Q: A lone tryptophan sits among the tyrosines and phenylalanines of this site on a bacterial peptidyl-prolyl cis-trans isomerase. How does the 63-residue minibinder meet it?

Target: MSAKADGERFLAENAKQEGVQVTPSGLQYTVIQEGNGPKPSASDVVEVHYHGTFINNKTFDSSYNRGQPASFPLNDVIPGWTEGLQLMSVGSIYKFFIPPHLAYGERGVPGAIPPDSVLIFEVELLAIK

Starting binder: LHFDSIEDAIVFVQPSPVGPLYERIANEPDPAEKRRLIERLARIMRVNGFSEENVQIVKRVLQ

The two are predicted to dock like this:
Amino acid sequence: MSAKADGERFLAENAKQEGVQVTPSGLQYTVIQEGNGPKPSASDVVEVHYHGTFINNKTFDSSYNRGQPASFPLNDVIPGWTEGLQLMSVGSIYKFFIPPHLAYGERGVPGAIPPDSVLIFEVELLAIK
Amino acid sequence: LHFDSIEDAIVFVQPSPVGPLYERIANEPDPAEKRRLIERLARIMRVNGFSEENVQIVKRVLQ
């Protein structure tokens, strides 16, 4: 089974799970914790903790591993993050299941993100800067 | 400057959400806009805890 086919099967099965929402773009997510604060817009800088894994649970990136929160302009990140974080209120924790077309696509990132990778991120939105 | 190892390439695309900015810079034909975008990436790297040495390596690679 190819990595592309594995990712497609994962997303199809995940979409059926209780609590999983699917947006018109194909982004999938669950709400782990809902916050009370404001939601960011695409022009905002967000401060987050995040943990990124592939569908086999191998970690490719984590702000926890660096020991500090991370900050990103939402205009400069992968499309799945740009859309996904705008769904979150400050104080929320969401889990995102991002299809390749909302991440790094068929190209991937040589040496780091294989082609056609589904990226899984658990994201805590700490602040809007 | 090219990357000597997979570990170096992984560090270069960290934080992993901002890889699109890196690719936009690499493909930007206008030198003034390219410089502006490189400084934007450098600022993101600094606020995310990357050393000035790492920032200067990335800037050199992208120019």

A: The binder's loop residue Pro17 rests against that tryptophan, Trp81, and the target's Tyr50, Phe72 and Val77, with a backbone hydrogen bond to Ile78. The binder's Glu23 and Arg40 form salt bridges with target Arg107 and Asp76, respectively. Every structure and effect on binding here is computed, not measured.

Q: What does Ser16→Gly in the binder do to affinity?

A: It raises predicted affinity greatly, making this the current lead. This loop position gives up its contacts with target Phe60 and Asp61 but keeps a backbone hydrogen bond to Tyr104. Binder Asp8, Val11 and Val18 gain contacts with target Arg66, Asp61 and Asp76, respectively, so glycine may let this particular design settle more snugly.

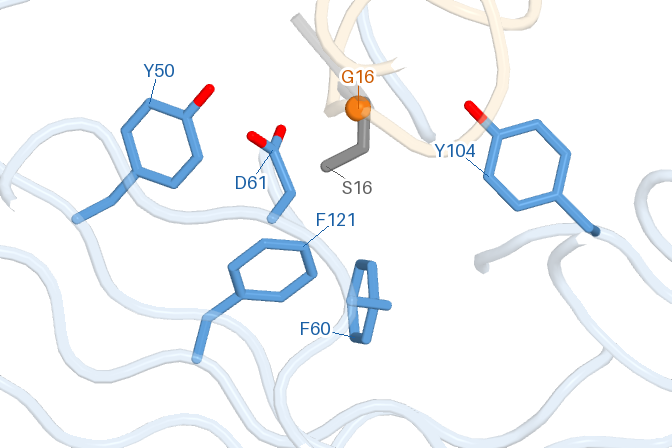
Ser16→Gly near target Phe60, Asp61 and Tyr104, with the old side chain gray, the new residue orange and the target blue. The close-ups each come from a single predicted structure, whose polar contacts are dashed; the text follows the consensus of the predictions, so the two can differ.

Q: Would you expect Pro17→Gly + Asn48→Gly to improve, impair or maintain binding?

A: It likely impairs it severely. Pro17 fills the aromatic pocket, while Asn48 in helix 3 hydrogen-bonds to target Gln68 and Ser71. With both side chains gone, the binder cannot be placed reliably, and either loss could be responsible.

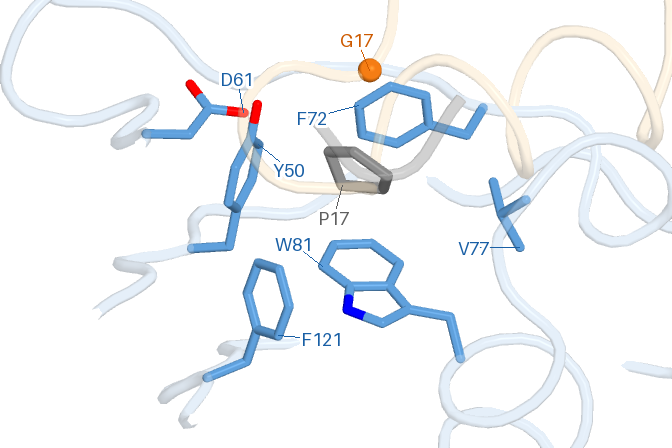
Pro17→Gly, overlaid on the earlier pose, among target Tyr50, Phe72 and Trp81.

Q: Should I prioritize Gly16→Arg?

A: No, predicted binding falls sharply. Glycine bonds through its backbone to target Tyr104, whereas the arginine variant has no trustworthy docked position. A long, charged side chain probably lacks room beside the pocket.

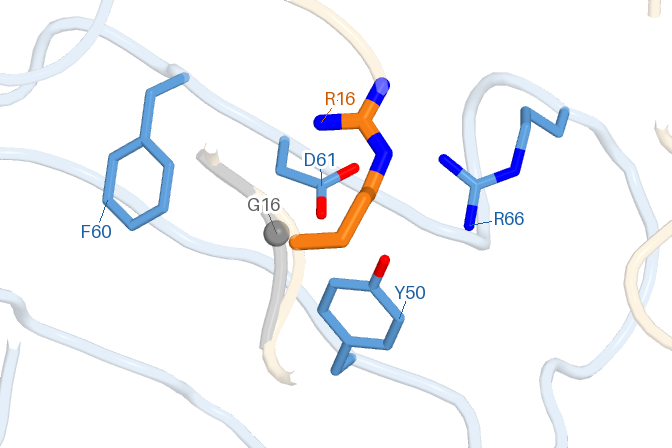
Gly16→Arg beside target Tyr50, Phe60, Asp61 and Arg66.

Q: Is Pro17→Val an improvement over the current lead?

A: No, it is modelled as a large setback. Valine keeps proline's pocket contacts and adds target Phe121, but binder Gln14, Val18 and Phe50 lose their respective holds on target Tyr104, Asp76 and Arg66. Proline's ring may shape the loop in a way that another nonpolar residue cannot.

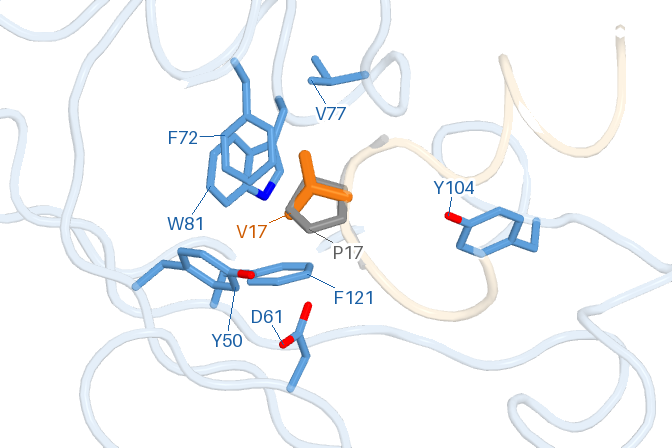
Pro17→Val among target Tyr50, Phe72, Trp81 and Phe121.

Q: How does affinity respond to Val11→Leu + Pro15→Trp + Gly19→Phe + Gly49→His?

A: It is predicted to drop steeply. In helix 1, position 11 loses target Asp61, and position 15 trades target Ile113 for Gly111. In helix 2, Phe19 lies against target Tyr104 and Val109 but lacks glycine's backbone hydrogen bond. Loop position 49 still only grazes target Gln68. The added bulk may crowd the interface, though no single swap can be blamed.

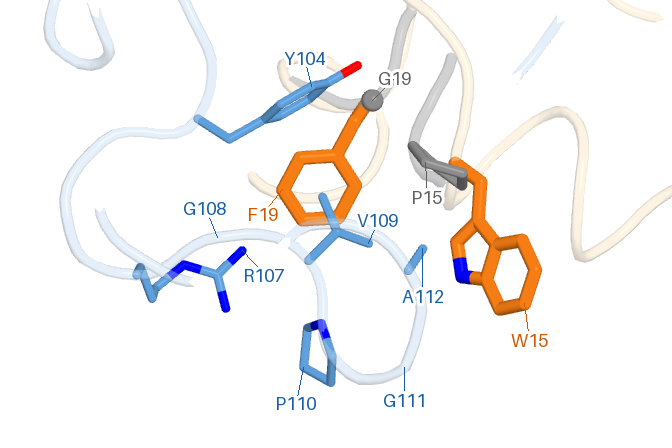
Pro15→Trp and Gly19→Phe by target Tyr104, Val109, Gly111 and Ala112.

Q: What is your estimate for Ala9→Leu + Val11→Ile + Gly16→Ser + Glu28→Met?

A: Binding likely suffers badly. Position 11 moves from target Asp61 to Ala112, position 16 keeps its bond to target Tyr104, and positions 9 and 28 have no lasting contact before or after. Binder Asp8 and Phe50 lose target Arg66, and binder Phe12 loses target Phe72. Those losses may matter, but their cause is not isolated.

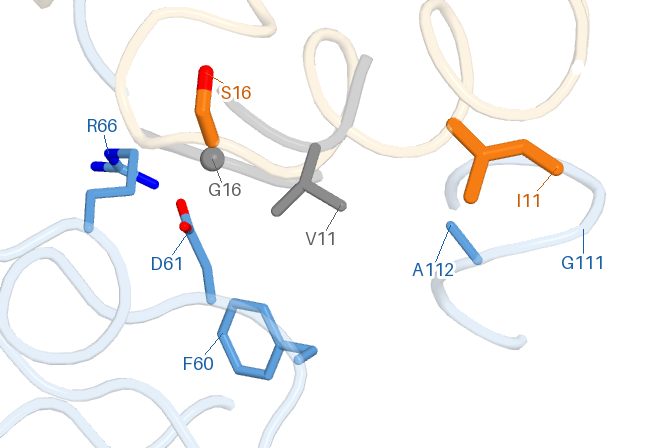
Gly16→Ser and Val11→Ile with target Phe60, Asp61, Arg66 and Ala112.

Q: Does Val11→Tyr + Pro17→Met deserve priority?

A: No, computed binding is far weaker. Val11 touches target Asp61 and Pro17 occupies the pocket, but their replacements yield no dependable arrangement. Losing the ring is a plausible cause, given the valine result, although tyrosine could contribute.

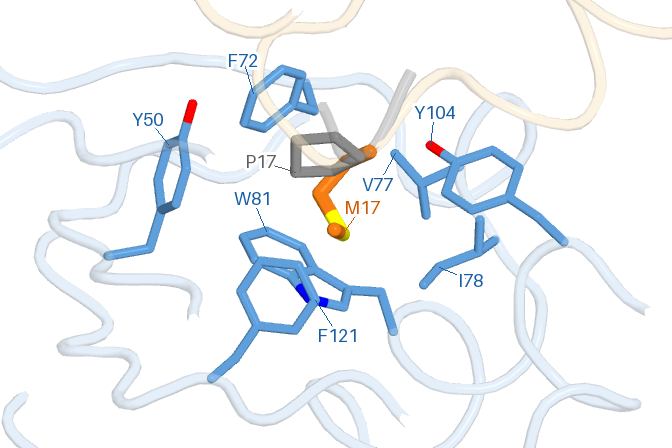
Pro17→Met among target Tyr50, Phe72, Ile78 and Trp81.

Q: Does Gln14→Ile improve on the current lead?

A: No, it is predicted to be much worse. Gln14, in helix 1, makes a backbone hydrogen bond to target Tyr104, while isoleucine merely brushes Tyr104 and Val109. Binder Val18 and Phe50 also lose contacts. Branching close to the backbone may disturb the local geometry.

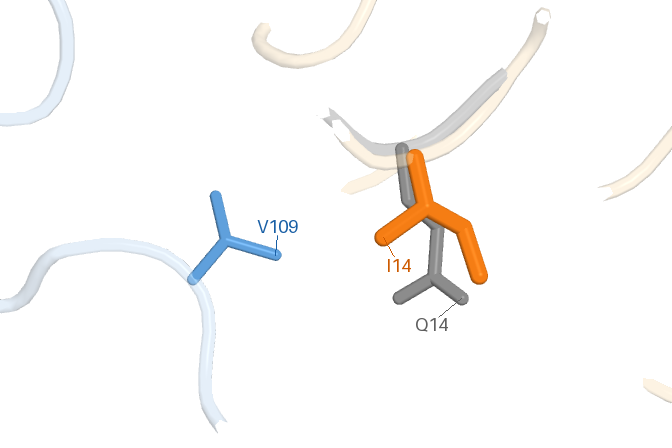
Gln14→Ile next to target Val109.

Q: What does Arg40→Tyr + Phe50→Met do to affinity?

A: It lowers modelled affinity greatly. In helix 3, Tyr40 touches target Pro73 but replaces the salt bridge to Asp76 with a hydrogen bond. In the binder's loop, Met50 scarcely reaches target Arg66, which phenylalanine leans against. Both the missing charge and the looser packing could contribute.

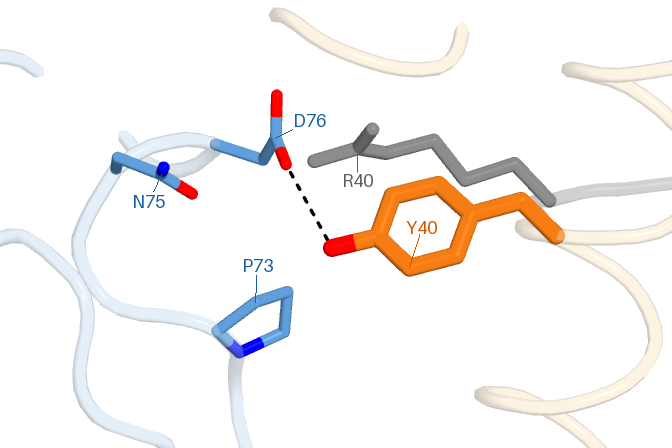
Arg40→Tyr near target Pro73, Asn75 and Asp76.

Q: Would His2→Thr + Asn48→Phe help, hurt or leave binding alone?

A: It likely hurts a great deal, and no convincing complex emerges. His2 has no stable target contact to lose, so suspicion falls on Asn48, which lies against target Ala70 and bonds to the backbone of Ser71. A phenyl ring cannot make that bond, though this step does not separate the swaps.

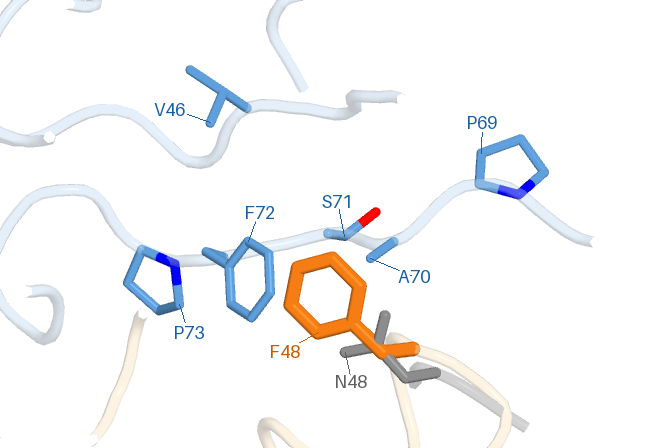
Asn48→Phe, overlaid on the earlier pose, along target Ala70, Ser71 and Phe72.

Q: Should I put Val11→Ile + Pro15→Ala high on my list?

A: Yes, predicted binding rises greatly, and both swaps join Gly16 in the current lead. Ile11 touches target Asp61 as valine does, while position 15 keeps target Ile113 and lets go of Ala112. These contacts do not explain the gain. Alanine may suit helix 1 better than proline, but neither swap can claim the credit alone.

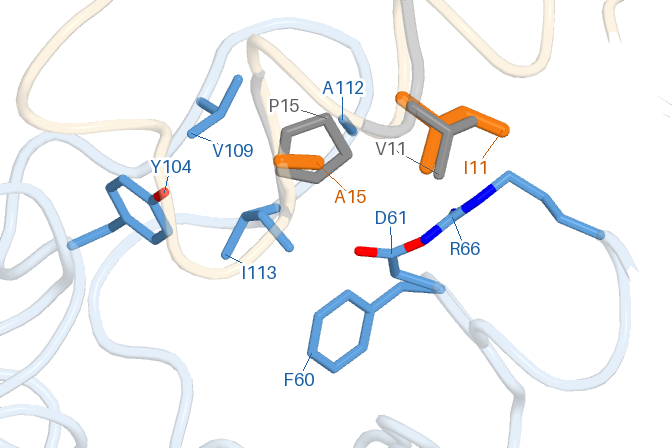
Pro15→Ala and Val11→Ile with target Asp61, Ala112 and Ile113.

Q: Is Pro20→Val + Leu21→Arg better than the current lead?

A: No, it is a large step backward in the predictions. In helix 2, Pro20 nestles against target Val77, Ile78 and Tyr104, and Leu21 against target Asp76. After the swaps the binder shifts: Val20 only skims Asp76, and Arg21 lies against target Tyr104 and Val109. New backbone hydrogen bonds form but apparently cannot offset the lost packing.

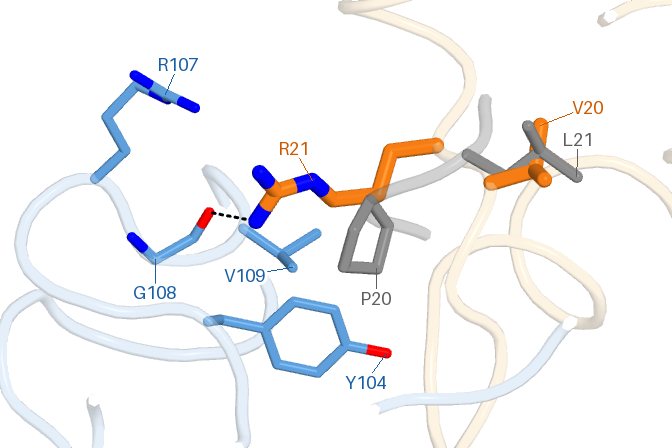
Leu21→Arg and Pro20→Val near target Tyr104, Arg107 and Val109, with the old binder overlaid on the new pose.

Q: What happens to affinity with Ile6→Glu + Ile11→Val?

A: It is expected to fall. Position 6 in helix 1 has no persistent target contact either way. Position 11 leaves target Asp61 and only grazes the target's loop from Val109 to Ala112, while binder Gly19 and Pro20 lose target Tyr104. Either swap might be reseating the helix.

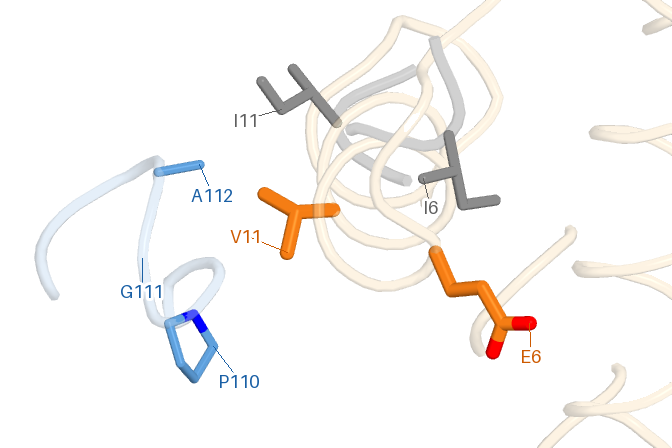
Ile11→Val and Ile6→Glu with target Pro110, Gly111 and Ala112, the old binder overlaid on the new pose.

Q: Would Phe50→Leu improve, impair or maintain binding?

A: It likely maintains it, and the current lead stays. Leucine gives up phenylalanine's contact with target Arg66, and binder Asn48 loses its packing against target Ser71. Both contacts seem dispensable in this design.

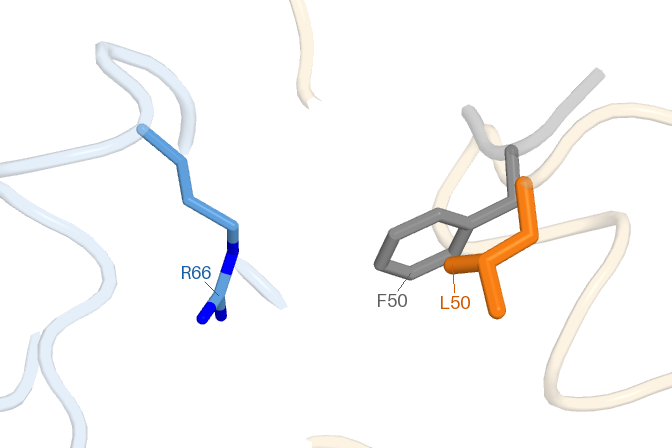
Phe50→Leu beside target Arg66.

Q: Is Ile6→Ala + Gly16→Ser + Phe50→Leu + Ile57→Thr worth prioritizing?

A: Yes, computed binding rises, and all four swaps enter the current lead. Ser16 keeps the backbone bond to target Tyr104, Leu50 releases target Arg66, and positions 6 and 57, the latter in helix 4, remain without steady contacts. Binder Leu1 and Phe12 now meet Arg66, and binder Gln14 meets target Val109. However, binder Ile11, Phe12 and Gly19 lose target Asp61, Phe72 and Tyr104, respectively, so the contacts offer no clear explanation.

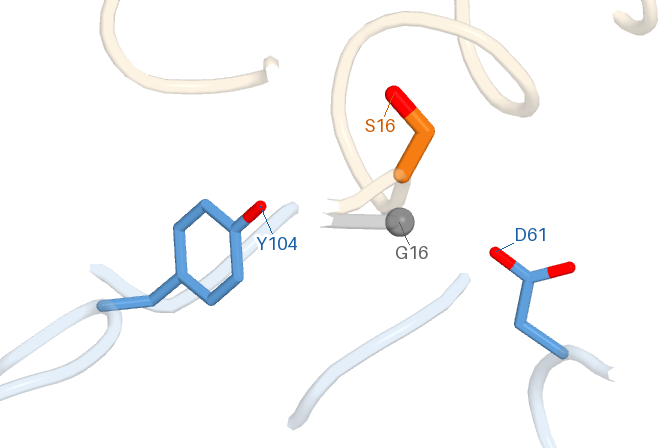
Gly16→Ser with target Asp61 and Tyr104.

Q: Is Pro17→Phe an advance on the current lead?

A: No, modelled binding is far poorer. Phenylalanine touches target Tyr50, Ala70 and Phe72 but loses Val77, Trp81 and the backbone bond to Ile78. Binder Val18 also comes away from target Phe72 and Asp76. The larger ring seems unable to sit where proline does.

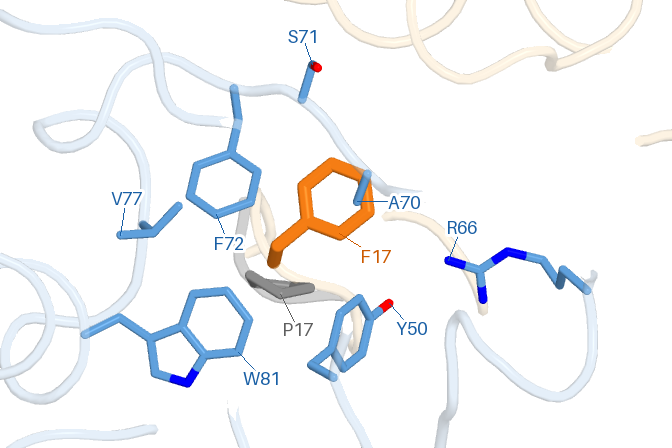
Pro17→Phe among target Tyr50, Ala70, Phe72 and Trp81.

Q: What does Phe12→Ser + Val18→Ala + Glu23→Asn + Ile44→Glu do to affinity?

A: It lowers predicted affinity sharply. Ser12 loses target Arg66, Ala18 keeps target Phe72 but loses Asp76, and Asn23 in helix 2 forfeits the salt bridge to target Arg107. In helix 3, Glu44 still touches target Pro73 but brings a negative charge close to that of Asp76. Any of these could contribute.

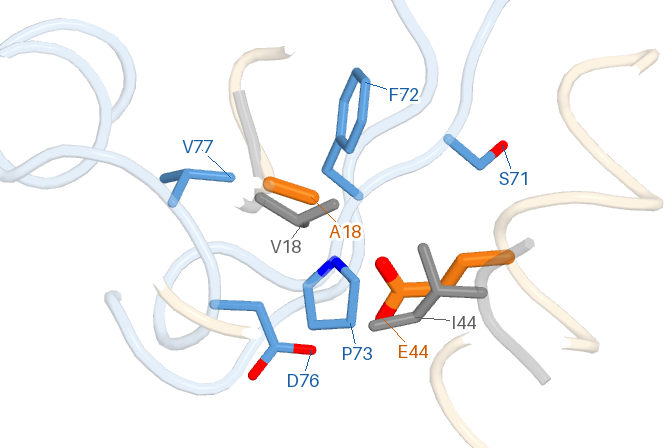
Ile44→Glu and Val18→Ala near target Phe72, Pro73 and Asp76.

Q: Which design comes out best overall?

A: The one carrying Ile6→Ala + Val11→Ile + Pro15→Ala + Phe50→Leu + Ile57→Thr, with position 16 back at its original serine. It is predicted to bind far better than the starting binder, and its interface is modelled with confidence.

Final binder: LHFDSAEDAIIFVQASPVGPLYERIANEPDPAEKRRLIERLARIMRVNGLSEENVQTVKRVLQ

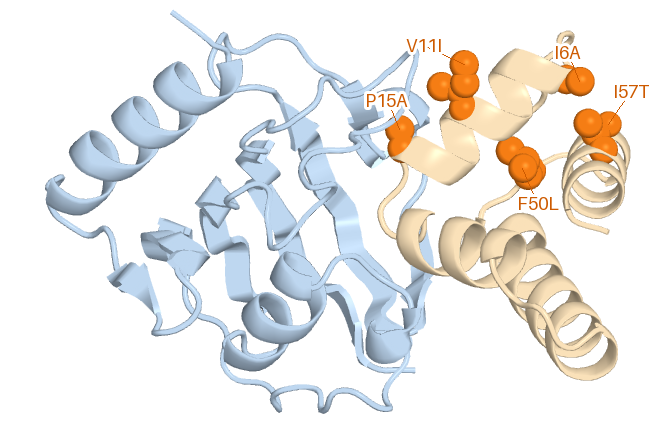
The final complex, with the target pale blue, the binder pale orange and the side chains that differ from the start as orange spheres.

Q: What does this target want from a binder?

A: Above all, the predictions favor Pro17 in the pocket formed by target Tyr50, Phe72, Val77 and Trp81, its backbone bonded to Ile78. Nearby they favor Gln14 and a small residue at 16, both offering backbone bonds to target Tyr104. Whether glycine or serine serves there seems to depend on the rest of the binder. Ile11 and Ala15 are favored as a pair.

Around that core the evidence comes from combined swaps and is less certain. It favors nonpolar side chains at binder Val18, Pro20, Leu21 and Ile44, and Asn48 for bonding to the target's backbone. It also favors complementary charges, with binder Glu23 facing target Arg107 and binder Arg40 facing target Asp76. Binder position 50 need not be aromatic. The predictions argue against replacing Pro17, putting arginine at 16 or isoleucine at 14 and, more tentatively, crowding the loop with large aromatics or placing an acid beside target Asp76.